Side-chain changes in a minibinder against UPF0102 protein AC812_14165

The surface covered by the binder runs along a target helix, charged at one end and largely nonpolar in the middle, and extends onto nearby loops and a strand. The target is UPF0102 protein AC812_14165 from Anaerolineaceae, and the 65-residue minibinder meets it with two helices.

Target sequence: MAEECVKTYRQQIGAWGESVAANLISAAGYTLIAQNVRTPYGEIDLIAQQGQTMVFFEVKTRSTDDFGNPEEAVDARKVEHLIGAALYFIQQQPNFVGDWRIDLIAIRGRLGQKDPEIEWFENVTN

Starting binder: SKKSARRLLGIFAPMAEEAEINFQKALAEAKKEGEEAVARVEAHYENMSRKIGKFVEKALKVLNQ

Here is the predicted structure of the unmutated complex.
């Protein structure tokens, strides 16, 4: 068998961050619908439902070795494209008529850290 | 800004056009099934139109200043 492809550290820390976010969301009582959804408007990291509200998550993961501020937490261009991706996804759900929102989960830590620093910003489109 | 408003229209005007096409297709199929299917399709696409329209209207207001 061919050897497994080795992921870069950035790929590994990103995947770890998405796993941390998925676990957090599930523990908070959300029902996970999908992960890493591709749309013509961009990729959606996580999609979950809380009651009748569909929540679209952007997950940002930063290494603790980075000295700096996540000053691009609110990038208008990125948010505009994520809105488009979310509404595209909702259009594909013919039985869905509920509310929707976009949340940002920011994770800071090292690959595999058990208790990383997490910030959850709700409804970043308002 | 007018730059941001143009970006919003670039995203959501084509989406609104595609949603109208999809609505007409779904409506045609729903009419074969009956009134309950028609009502469900109408509710879904009215909801979609309202959601998309908010961003289109916001952009148009900025561009018309």

All structures and binding outcomes here are computed predictions, with nothing measured in a laboratory. Each candidate is built on and compared with the reference, the best design so far. Residues belong to the binder unless marked as the target's.

Q: Estimate whether M15L/K51L improves, impairs, or maintains binding.

A: It is predicted to improve binding and becomes the reference. L15 keeps methionine's contacts and adds target Y88. L51 trades a hydrogen bond to the target's G98 backbone for contact with its I90, while R50 and K54 form salt bridges to target D99. Leucine plausibly suits this nonpolar patch better than lysine, though either change could be responsible.

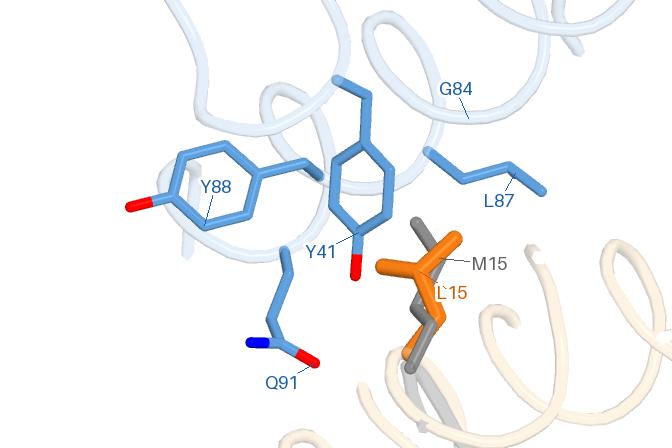
M15L beside target Y41, L87 and Y88, with the old side chain gray, the new orange and target residues blue. These views use one predicted model apiece and draw its polar contacts as dashes; some don't hold up in repeat predictions, and the text doesn't count them.

Q: Does the K3E/F12L variant bind the target less well than the reference?

A: No, it is predicted to bind far better, and both changes carry forward. Position 3 has no lasting target contact either way. F12 lies against target I83 and L87, whereas L12 only grazes the latter; L8 and I52 take up those contacts. The smaller residue may let its neighbours settle closer, but K3E could also contribute.

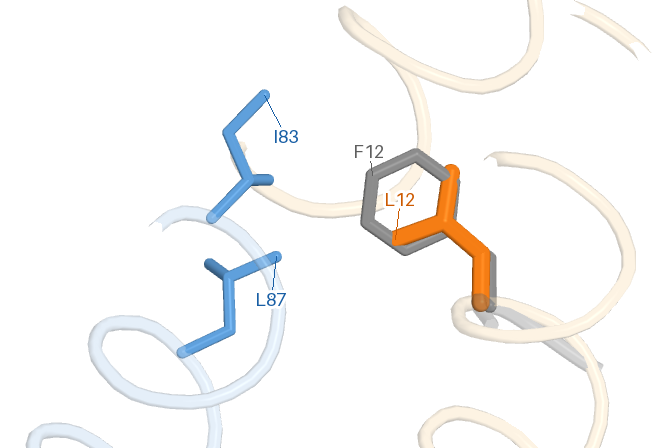
F12L beside target I83 and L87.

Q: If L12Y/L51S goes into the binder, is the complex more or less stable?

A: Far less stable, by prediction, so the reference stays. Y12 restores aromatic contact with target I83 and L87. S51 hydrogen-bonds to the target's W100 but leaves its I90, and both bridges to its D99 disappear. A bulky ring and lost nonpolar contact may each cost something.

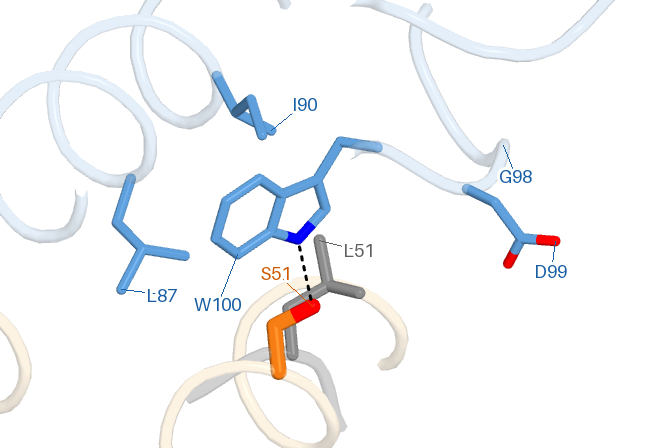
L51S beside target I90 and W100.

Q: Is S4R/R50K likely to improve, impair, or maintain binding?

A: It is expected to impair binding and is dropped. R4 replaces serine's hydrogen bond to target E80 with a salt bridge, but K50 loses the bridge to target D99. Lysine keeps the charge yet may lack arginine's reach.

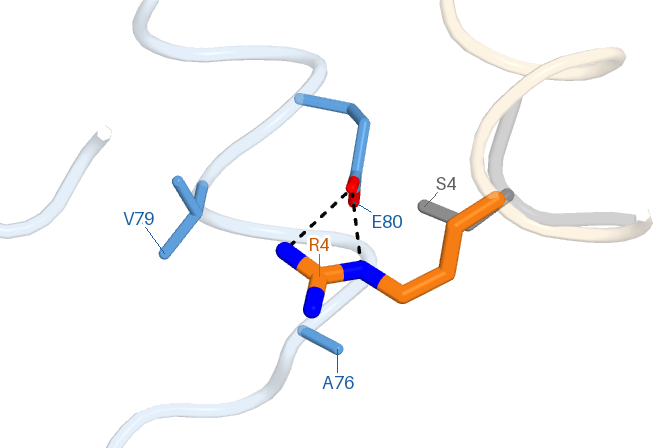
S4R beside target A76 and E80.

Q: Does I11W/F55Y bind less well than the reference?

A: Yes, far less well in the prediction. W11 exchanges the target's H81 for its I83 and G84, while Y55 loses target T125. R7 and L8 also shed contacts, suggesting that tryptophan crowds the first helix.

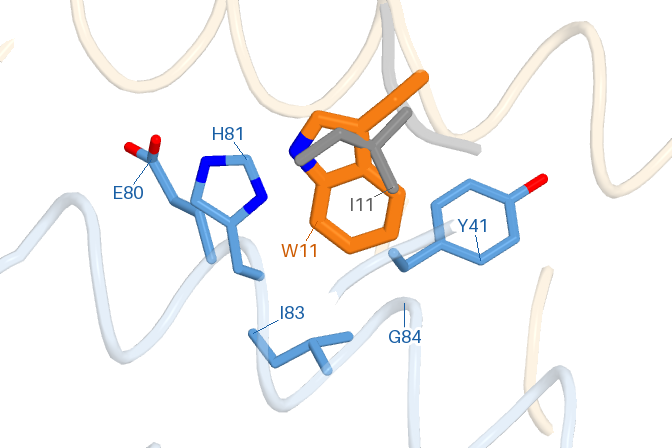
I11W beside target Y41, E80 and G84.

Q: With E18V/K54Y, is the complex more or less stable?

A: The modelled complex is less stable. Position 18 has only marginal contact before and after. Y54 gives up the salt bridge to target D99 and merely brushes target N126, so losing the charge pair may matter.

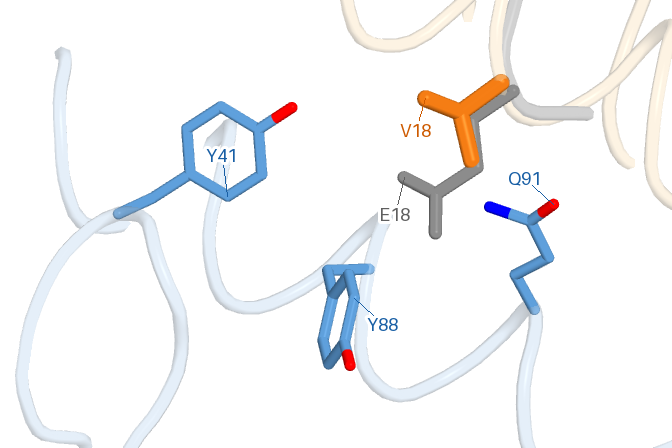
E18V beside target Y41, Y88 and Q91.

Q: Estimate whether I11V/L51V improves, impairs, or maintains binding.

A: Predicted binding is greatly impaired. I11 touches target Y41, E80 and H81, but V11 reaches only the first. V51 swaps the target's I90 for its L87. Valine is shorter than both residues it replaces and may fill these sites poorly.

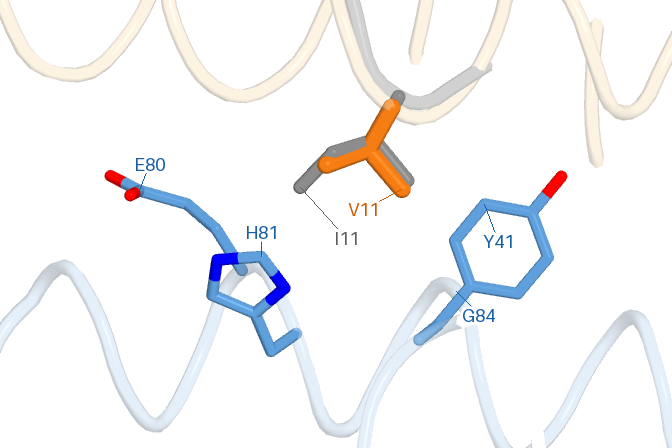
I11V beside target Y41, E80 and H81.

Q: Does the L51M/F55M variant bind less well than the reference?

A: No, its computed binding is better, making it the new reference. M51 adds the target's L87 to its I90 and W100, while M55 retains target I83 and W100. Flexible methionines may follow this nonpolar surface well enough to offset the loss of K54's salt bridge.

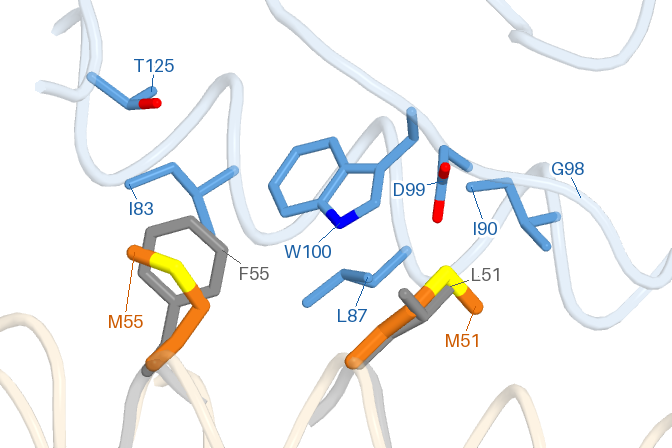
L51M/F55M beside target I83, L87, I90 and W100.

Q: If A19Y/M51W goes in, is the complex more or less stable?

A: It is predicted to be much less stable, so the reference stands. Position 19 only skims target Q91 either way. W51 leaves target L87 and I90 to lie against target D99 and W100, and R50's bridge breaks. The ring seems too large for methionine's place.

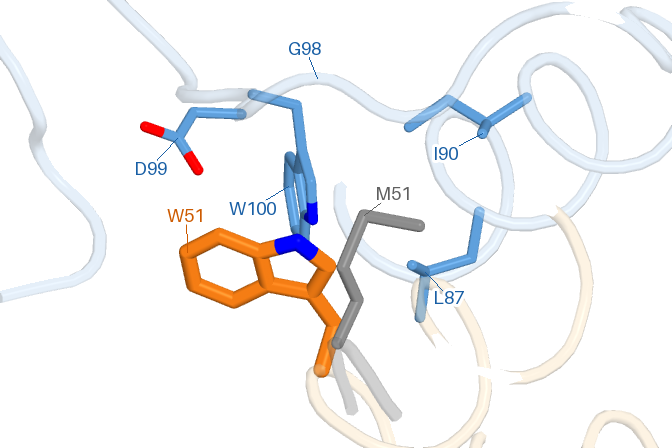
M51W beside target L87, I90, D99 and W100.

Q: Should I11N/N22T improve, impair, or maintain binding?

A: The prediction is impaired binding. Polar N11 keeps only target Y41 among isoleucine's partners, and T22 loses the hydrogen bond to target Q91. Either loss could outweigh a new bond from L15's backbone to target Y41.

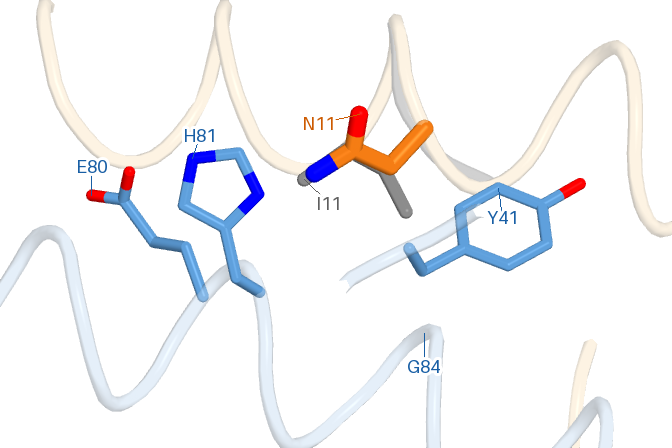
I11N beside target Y41, E80 and H81.

Q: Does M51A/M55E bind less well than the reference?

A: No, it is predicted to bind about as well, and the reference is kept. A51 has only faint contact with target L87 and W100, while E55 still rests against target I83 and W100, perhaps through its methylene groups. The contacts do not explain why removing M51 is tolerated.

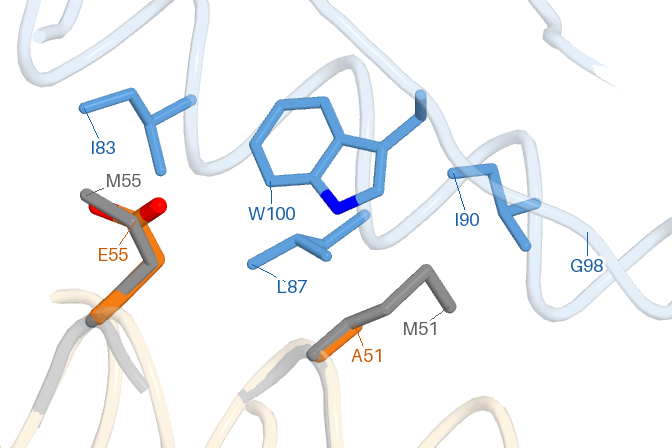
M51A/M55E beside target I83, L87 and W100.

Q: Does I11Y/L15I make the complex more or less stable?

A: Far less stable, as modelled. Y11 bonds to the target's E80 backbone but leaves its Y41, and I15 loses target G84 and Y88. S4's hydrogen bond goes too. A large ring and branching near the backbone may together unseat the first helix.

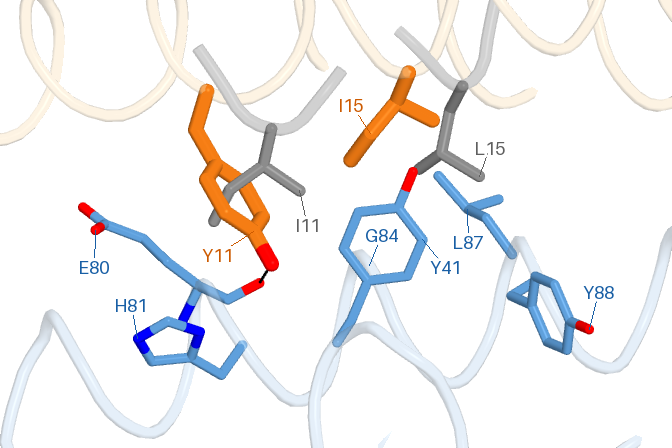
I11Y/L15I beside target Y41, E80, G84 and Y88.

Q: Estimate whether L8F/N47S improves, impairs, or maintains binding.

A: It is expected to impair binding severely. F8 touches target E80 and I83, as leucine does. S47, probably too short, loses asparagine's hydrogen bonds to the backbone of target V97 and G98, and H44 lets go of target Q91.

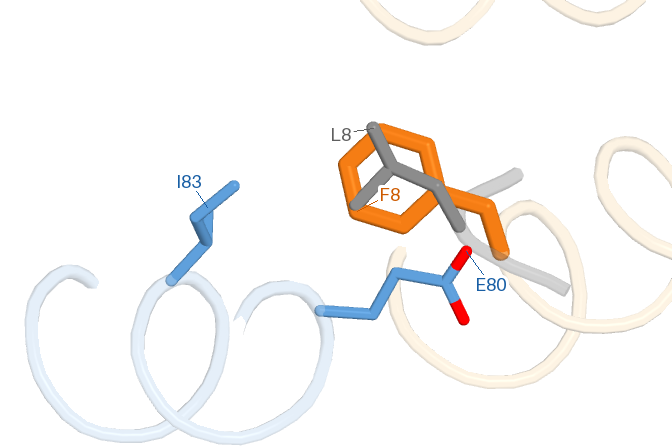
L8F beside target E80 and I83.

Q: Does the L12F/H44Y variant bind less well than the reference?

A: Yes, predicted binding is much weaker. F12 regains close contact with target I83 and L87. H44 bonds to the backbone of target Q91, Q93 and F96, whereas Y44 bonds to that of target I90 and Q91. Tyrosine may fit the loop poorly, though the result also agrees with a penalty for rings at position 12.

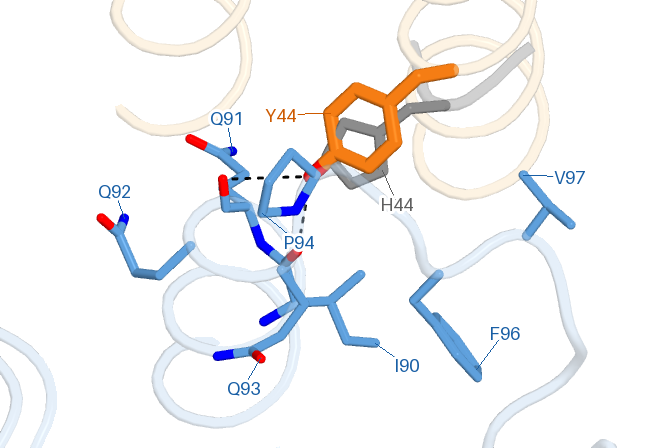
H44Y beside target I90, Q91, Q93 and F96.

Q: If S4K/L8F goes in, is the complex more or less stable?

A: The computed complex is far less stable. K4 touches target A76 but loses serine's bond to target E80. F8 keeps leucine's partners, yet R7 no longer nestles against target R77 and E80. Added bulk may disturb this end of the helix.

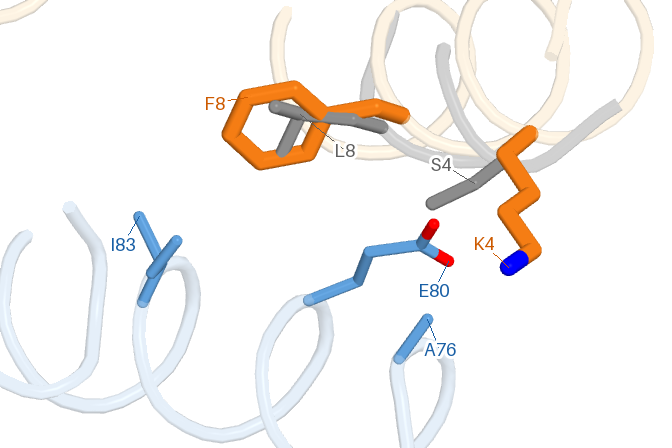
S4K/L8F beside target A76, E80 and I83.

Q: Is L8F/H44Q likely to improve, impair, or maintain binding?

A: A large impairment is predicted. Of histidine's backbone bonds, Q44 keeps only that to target Q93, and R50's bridge is lost. F8 again keeps leucine's partners. Every candidate carrying L8F fares badly, which casts suspicion on it, although it never appears alone.

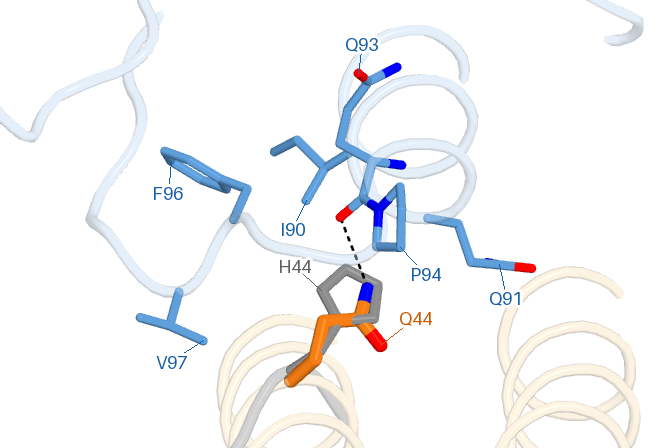
H44Q beside target Q91, Q93, P94 and F96.

Q: Does H44V/M55V bind less well than the reference?

A: No, about as well by prediction, so the reference remains. V44 gives up histidine's hydrogen bonds and sits against target P94 and N95, while V55 keeps only target W100. New bonds from the backbones of L15 and A19 to target Q91 may compensate.

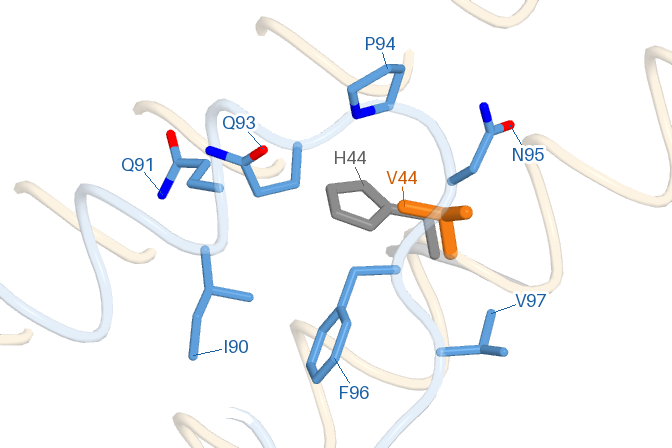
H44V beside target Q91, P94 and N95.

The best design overall carries K3E/F12L/M15L/K51M/F55M and is predicted to bind far better than the start, with a confidently modelled interface.

Final sequence: SKESARRLLGILAPLAEEAEINFQKALAEAKKEGEEAVARVEAHYENMSRMIGKMVEKALKVLNQ

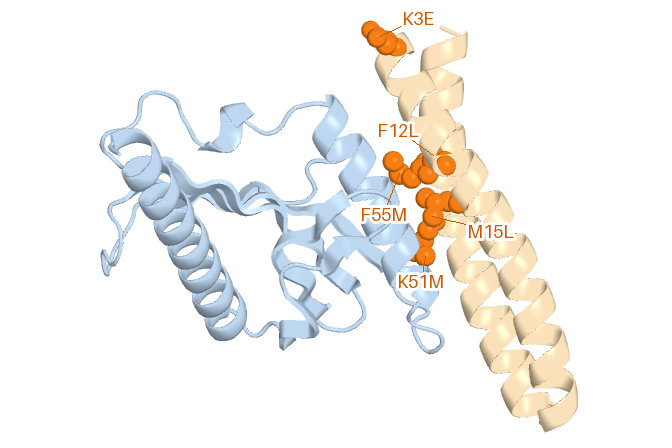
The final complex, with the target pale blue, the binder pale orange and side chains that differ from the start as orange spheres.

On the first helix, the predictions favor medium-sized aliphatic residues: L8, I11, L12 and L15, facing target Y41 and the target helix from E80 to Y88. Candidates with rings at 8, 11 or 12 fare much worse, and those with valine or asparagine at 11 also lose ground. Polar contacts flank this strip, with S4 and R7 holding target E80 and N22 holding target Q91.

On the second helix, the predictions favor methionines at 51 and 55 around target W100, H44 and N47 bonding to the target's loop backbone, and R50 pairing with target D99. M51A/M55E and H44V/M55V are tolerated, so neither the methionines nor the histidine appears indispensable. The predictions discourage serine, valine or tryptophan at 51, tyrosine or glutamine at 44, and shorter residues at 47 or 50, though each preference is inferred from changes made in pairs.